# Shaping a nanobody against diamine acetyltransferase 1

How does a binder grip a surface where oily rings lie beside acidic side chains? This site on diamine acetyltransferase 1 poses that problem: covering the rings sheds water favorably, but burying a charge or backbone polar group without a partner is costly.

Target sequence: MGCFSSCISWDPLITGHSIVGFAMYYFTYDPWIGKLLYLEDFFVMSDYRGFGIGSEILKNLSQVAMKCRCSSMHFLVAEWNEPSINFYKRRGASDLSSEEGWRLFKIDKEYLLKMAAEE

Starting nanobody: EVQLVESGGGLVQPGRSLTLSCAASGFTVSDYLMGWYRQAPGKQRELVAAISRRMAVYADSVKGRFTISRDNAKNSIYLQMNSLRPEDTALYYCARLNSGIGSGDEDYWGQGTQVTVSS

Folding the sequences together gives this model.
Amino acid sequence: MGCFSSCISWDPLITGHSIVGFAMYYFTYDPWIGKLLYLEDFFVMSDYRGFGIGSEILKNLSQVAMKCRCSSMHFLVAEWNEPSINFYKRRGASDLSSEEGWRLFKIDKEYLLKMAAEE
Amino acid sequence: EVQLVESGGGLVQPGRSLTLSCAASGFTVSDYLMGWYRQAPGKQRELVAAISRRMAVYADSVKGRFTISRDNAKNSIYLQMNSLRPEDTALYYCARLNSGIGSGDEDYWGQGTQVTVSS
Repeated sequence: MGCFSSCISWDPLITGHSIVGFAMYYFTYDPWIGKLLYLEDFFVMSDYRGFGIGSEILKNLSQVAMKCRCSSMHFLVAEWNEPSINFYKRRGASDLSSEEGWRLFKIDKEYLLKMAAEE
Repeated sequence: EVQLVESGGGLVQPGRSLTLSCAASGFTVSDYLMGWYRQAPGKQRELVAAISRRMAVYADSVKGRFTISRDNAKNSIYLQMNSLRPEDTALYYCARLNSGIGSGDEDYWGQGTQVTVSS
């Protein structure tokens, strides 16, 4: 059994002497669309929001995705985080759950161990 | 409801190590972006390290010396600080970071634990 590993990269945005925002991302593959950039976390310190830092980070991520020949960028946003949802929608993001009907499922380690031990 | 309680600070000599702990209650740490901030007298708070489900990011000033980690069973995060320098002297805060860029919600901080690196 193989495990597809992704390169984990961090692109901080530095102002003055500290980091005020960053994105955590990695690459993965989708059997329909190919290589994609998966955005694990996207953060701007609350004191620095509203100054375009988020847009600059997203622009940088888009450049990384194009350089690496990704066909899309995927991420999850909590349904109650309306400001982040609106931020992404204003920049062309579509909600795959509502538009395509996909659901994210998890099988925890306990159940993986149980299934792996089955005869 | 959300509480973050830092511990493990103290006075240490340069070159030594110290481990900070942050016990969380009112939420599950593995569901959130968690981080360590620090603030020296007369300075702005700065992000030292952050951890998501599988990835961690570090400020350049601590990379290679500090390690953030999580223990989900204890609902806690830690900061292992090695090769401490006088410049690391600060009040260290554990934080639950609000993942997002358009959010109006604020990050949550603990009360902080003092780390003093001095001869």

All structures and binding outcomes here are computed, not measured. Numbering runs sequentially along each chain rather than by an antibody scheme, and residues belong to the binder unless marked as the target's.

## L97G+G104Y

In the binding loop CDR3, Leu97 rests against target Phe43, while Gly104 grazes target Pro83. Would L97G+G104Y hurt the binder's grip?

Result: No, predicted binding holds steady, and the starting design stays. The pose shifts, and Tyr104 meets target Pro83 and Ser84, perhaps offsetting the lost leucine packing.

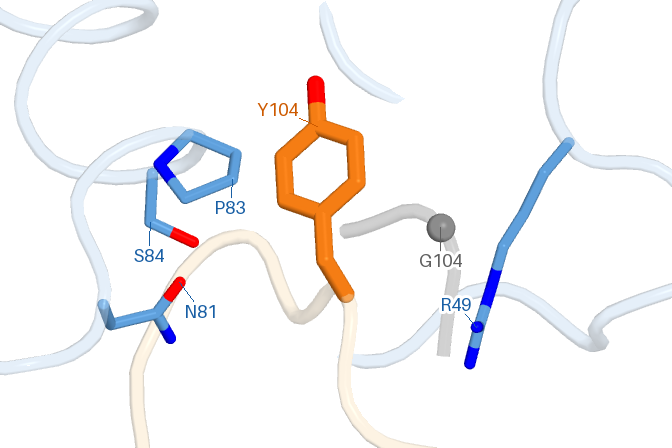
G104Y near target Pro83 and Ser84, with the old binder laid onto the new pose (old side chain gray, new orange, target blue). These views use one predicted model apiece and draw its polar contacts as dashes; the discussion ignores those that don't recur across predictions.

## M55S+N98G

Met55 in CDR2 touches target Ile8, Met24, Tyr25 and Glu40; the Asn98 backbone hydrogen-bonds to target Arg49. Is M55S+N98G worse than the running best?

Result: No, it is predicted to be equivalent, and is not kept. In a shifted pose, Ser55 retains only target Ile8 and Gly98 has no steady partner, suggesting that the lost contacts are dispensable.

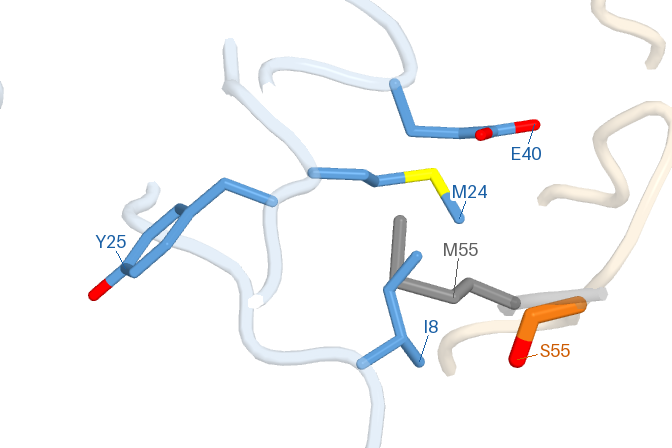
M55S near target Ile8, Met24, Tyr25 and Glu40.

## I101L

Ile101 in CDR3 lies against target Phe42, Val44 and Phe87. Assume I101L is introduced: is binding predicted to drop?

Result: No, it is predicted to rise, making this the running best. Leu101 keeps both rings and the backbone bond to target Ser84. No added contact explains the gain; leucine's branching may simply fit better.

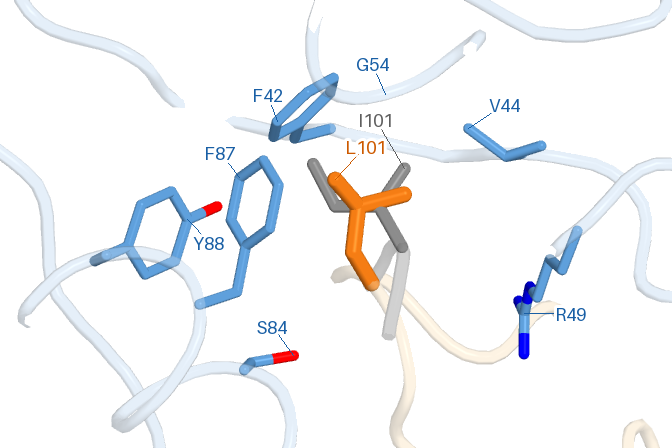
I101L among target Phe42, Val44, Ser84 and Phe87.

## R54H+M55S

In CDR2, Arg54 forms a salt bridge with target Glu40 and a hydrogen bond with target Tyr26; Met55 touches target Met24 and Tyr25. How would affinity compare with R54H+M55S?

Result: Predicted affinity is lower. Both new residues touch target Ile8, and His54 hydrogen-bonds to target Glu40. Mostly neutral histidine is probably a poor substitute for arginine's charge.

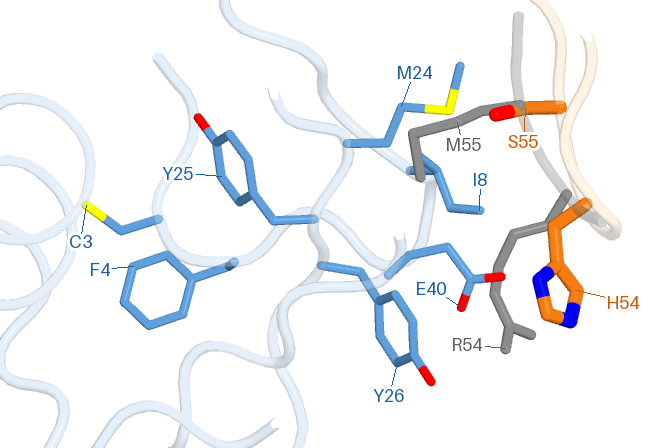
R54H+M55S near target Ile8, Met24, Tyr26 and Glu40.

## L33I+I51P

Leu33 in CDR1 contacts target Phe22, Met24, Asp41 and Phe43; Ile51 in CDR2 only brushes target Met24. Would L33I+I51P loosen the grip?

Result: Yes, predicted binding is far weaker, with no reliable pose to inspect. Proline may distort the strand entering CDR2, although the change at 33 could also contribute.

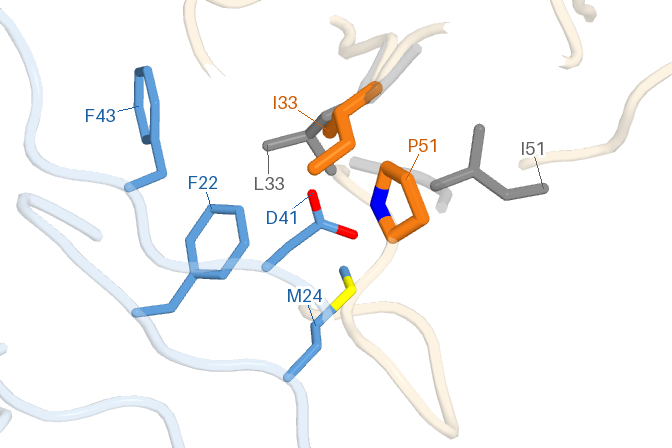
L33I+I51P laid onto the earlier pose, near target Phe22, Met24, Asp41 and Phe43.

## A50Y+S99K

Ala50 in CDR2 faces target Phe22; Ser99 in CDR3 hydrogen-bonds to target Asp41 and the target Phe42 backbone. Is A50Y+S99K worse than the running best?

Result: Yes, it is predicted to be far worse, and cannot be placed with confidence. Either larger side chain might overcrowd a snug position.

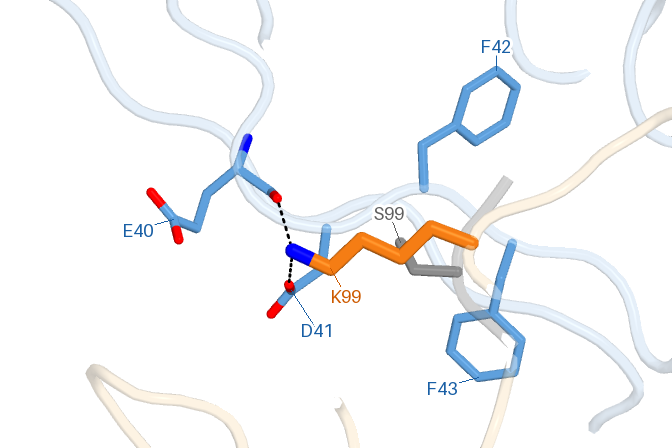
S99K near target Glu40, Asp41, Phe42 and Phe43.

## L33N+R54L

Leu33 covers the patch around target Phe22 and Phe43, while Arg54 pairs with target Glu40. Given L33N+R54L, is binding predicted to drop?

Result: Yes, it is predicted to drop. Asn33 hydrogen-bonds to target Asp41, and Leu54 touches target Tyr26 and Glu40. These contacts apparently cannot repay the lost hydrophobic cover and charge.

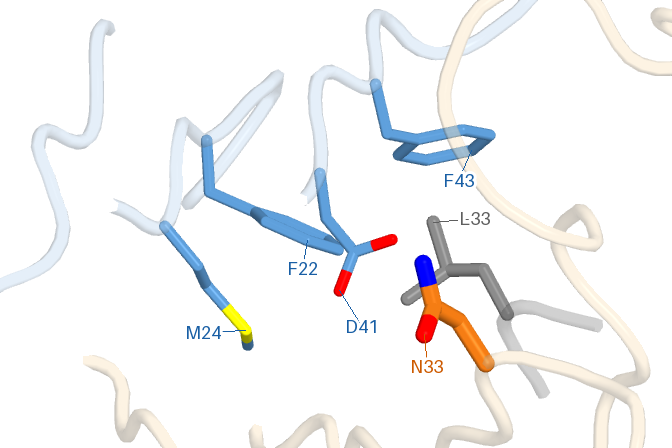
L33N near target Phe22, Met24, Asp41 and Phe43.

## G100L+D105L

In CDR3, Gly100 bonds backbone to backbone with target Phe42; Asp105 has no lasting contact. Imagine a version differing only by G100L+D105L: how would its affinity compare?

Result: Predicted affinity is higher, and both changes are kept. Leu100 preserves that bond, nestles against target Phe42, Phe43 and Val44, and adds backbone bonds to target Ser84 and Tyr88. Leu105 finds no steady partner, so filling space at 100 is the likelier, though unisolated, cause.

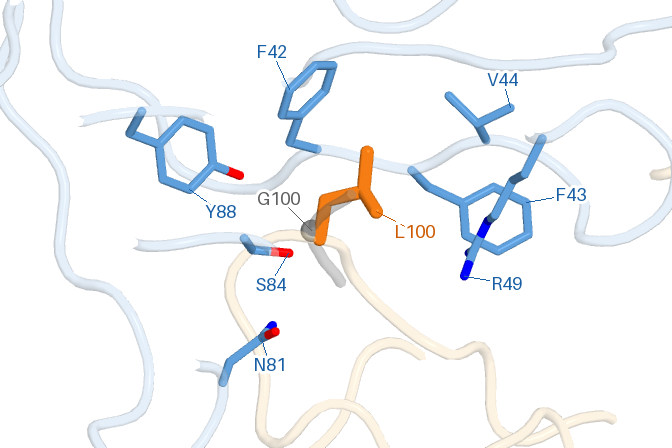
G100L among target Phe42, Phe43, Val44, Ser84 and Tyr88.

## M55Y+L101T

Met55 now touches target Met24, Tyr25, Tyr26 and Glu40; Leu101 sits among target Leu39, Asp41, Phe42, Phe75 and Tyr88. Would M55Y+L101T hurt binding?

Result: Yes, predicted binding weakens. Tyr55 reaches only target Ile8. Thr101 keeps target Leu39 and Phe75 and bonds to the target Glu40 backbone, but probably underfills this oily pocket.

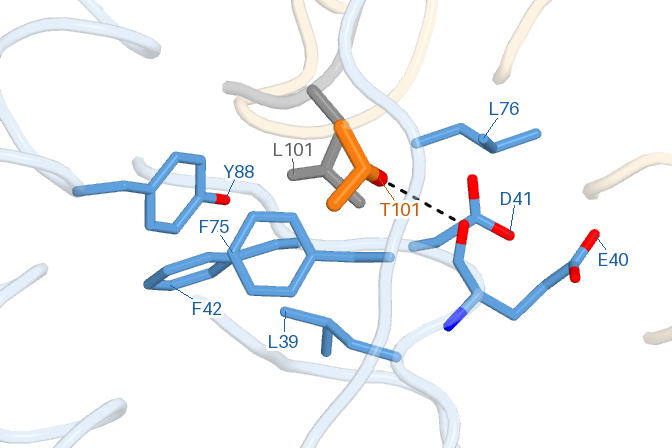
L101T among target Leu39, Glu40, Phe42, Phe75 and Tyr88.

## M55S

Met55 still spans target Met24 through Tyr26 and target Glu40. Is M55S alone worse than the running best?

Result: No, it is predicted to be equivalent, and methionine stays. Ser55 touches target Met24 and hydrogen-bonds to target Glu40. Bulk seems unnecessary here, which points toward R54H as the earlier liability.

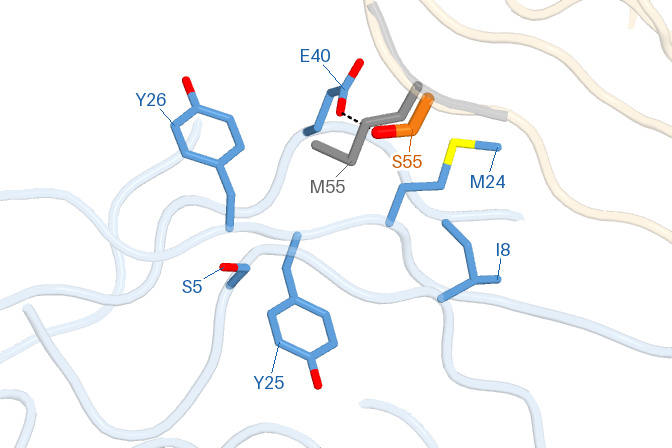
M55S near target Met24, Tyr25, Tyr26 and Glu40.

## A59L+L97R

Ala59 in CDR2 skims target Ile19, and Leu97 leans on target Phe43. Assume A59L+L97R is introduced: is binding predicted to drop?

Result: Yes, it is predicted to drop steeply. Leu59 meets target His17, and Arg97 still touches target Phe43. The contacts hardly explain so large a loss; partly burying a charge is one possibility.

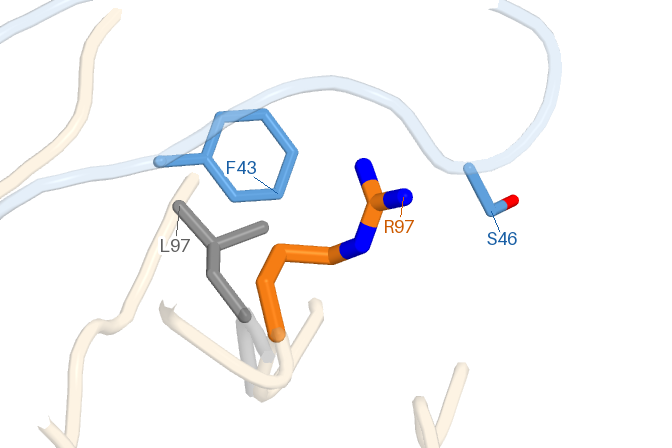
L97R beside target Phe43 and Ser46.

## A59M+S103M

Ala59 scarcely reaches target Ile19; Ser103 in CDR3 grazes target Ala78, Trp80 and Asn81. How would affinity compare with A59M+S103M?

Result: Predicted affinity is comparable, and neither change is kept. Met59 rests on target Ile19, and Met103 gains packing and a backbone bond with target Trp80. Ordering two flexible side chains may cancel the benefit.

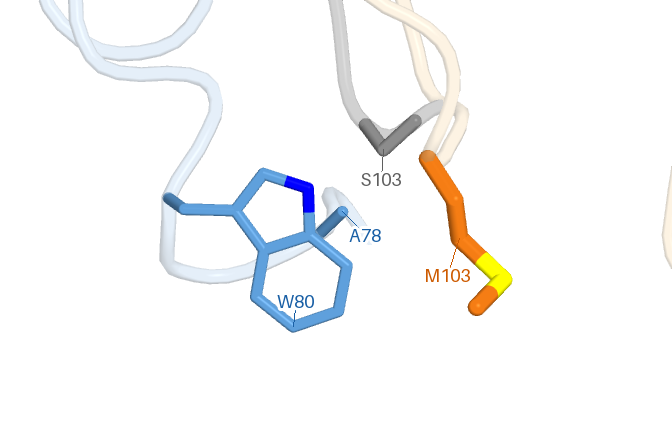
S103M beside target Ala78 and Trp80.

## A50V

Ala50 sets its methyl group against target Phe22. Would A50V hurt the grip?

Result: Yes, predicted binding weakens. Val50 keeps that contact, but framework Leu47 loses the same ring, and Ser52 loses its bond to target Glu40. Even modest extra bulk seems to wedge neighbors away.

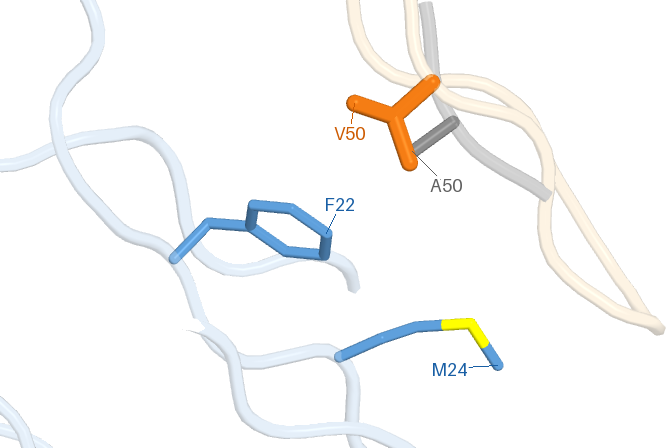
A50V beside target Phe22 and Met24.

## S99V+L100Q

Ser99 hydrogen-bonds to target Asp41 and Phe42; Leu100 lies along target Phe42 through Val44. Is S99V+L100Q worse than the running best?

Result: Yes, it is predicted to be much worse. Val99 hardly reaches serine's partners, and Gln100 touches only target Asn81. Losing both hydrogen bonds and packing probably unfastens CDR3 from the target strand.

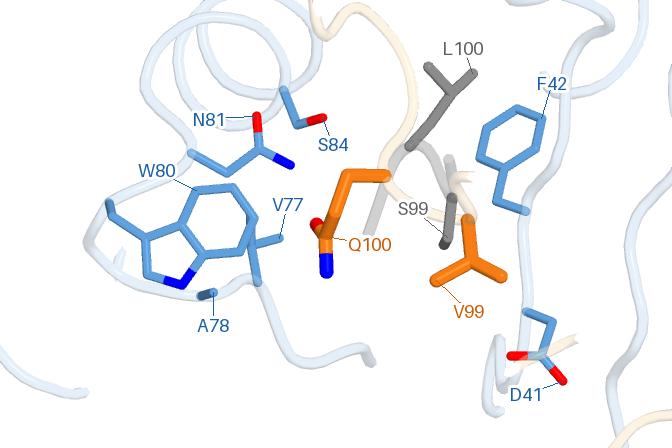
S99V+L100Q near target Asp41, Phe42 and Asn81.

## L100F

Leu100 covers target Phe42, Phe43 and Val44. Given L100F, is binding predicted to drop?

Result: No, it is predicted to stay level, and leucine remains. Phe100 contacts target Phe42, Val44 and Arg49 and retains the backbone bonds, suggesting room for a ring but no reward.

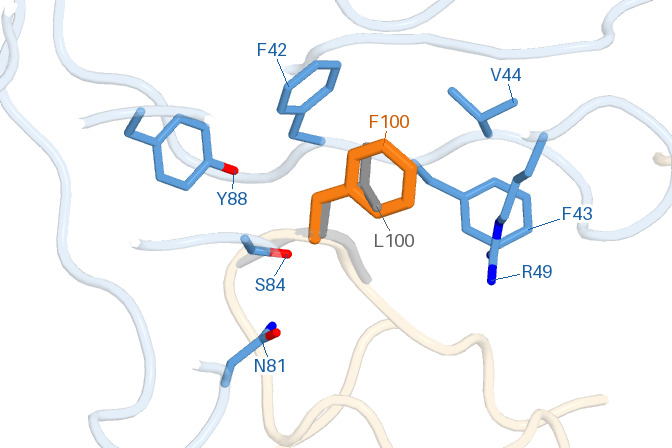
L100F among target Phe42, Phe43, Val44 and Arg49.

## S52K+L100K

Ser52 in CDR2 touches target Met24 and bonds to target Glu40; Leu100 lines target Phe42 through Val44. Imagine S52K+L100K: how would affinity compare?

Result: Predicted affinity is roughly unchanged, and the running best stands. Lys52 forms salt bridges with target Glu40 and Asp41. Lys100 keeps the backbone bonds and touches target Phe42, Val44 and Phe87, its hydrocarbon stem perhaps imitating leucine. The changes could also offset each other.

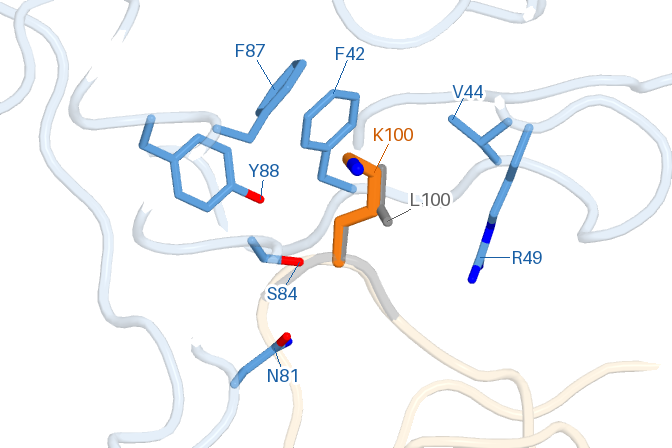
L100K among target Phe42, Val44 and Phe87.

## S99N+D107E

In CDR3, Ser99 bonds to target Asp41 and Phe42, while Asp107 only brushes target Phe43 and Ser46. Would S99N+D107E hurt the grip?

Result: No, predicted binding improves, and both changes are kept. Asn99 preserves serine's bonds and adds one from its backbone to target Asn81; Glu107 hydrogen-bonds to target Ser46. Longer polar reach may help at either position.

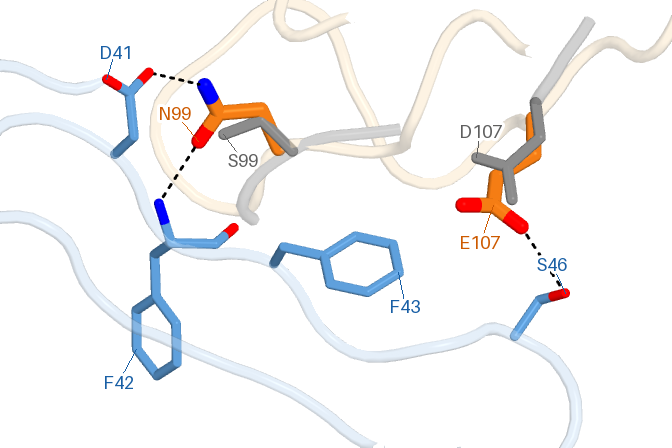
S99N+D107E near target Asp41, Phe42, Phe43 and Ser46.

## What this target wants

The best design carries S99N+G100L+I101L+D105L+D107E. It is predicted to bind far better than the start, with moderate confidence in the modelled interface.

Final nanobody: EVQLVESGGGLVQPGRSLTLSCAASGFTVSDYLMGWYRQAPGKQRELVAAISRRMAVYADSVKGRFTISRDNAKNSIYLQMNSLRPEDTALYYCARLNNLLGSGLEEYWGQGTQVTVSS

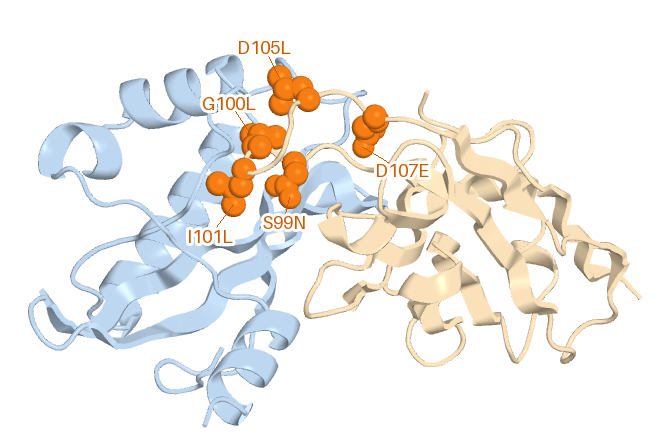
The final complex, target pale blue and binder pale orange, with changed side chains as orange spheres.

The predictions favor a CDR3 fastened along the target strand around Phe42: a compact hydrogen-bonding residue at 99, leucine or phenylalanine at 100 with its backbone bonds intact, and leucine in the pocket at 101. Glutamate at 107 may add a useful polar contact.

They also favor leucines at 33 and 97 and a small alanine at 50 over target Phe22 and Phe43, with arginine at 54 facing target Glu40. Position 55 accepts methionine or serine.

The clearest thing to avoid is extra bulk at 50. Asparagine at 33, proline at 51, arginine at 97, valine or lysine at 99, glutamine at 100 and threonine at 101 also accompany weaker predicted binding, although each appears only alongside another change.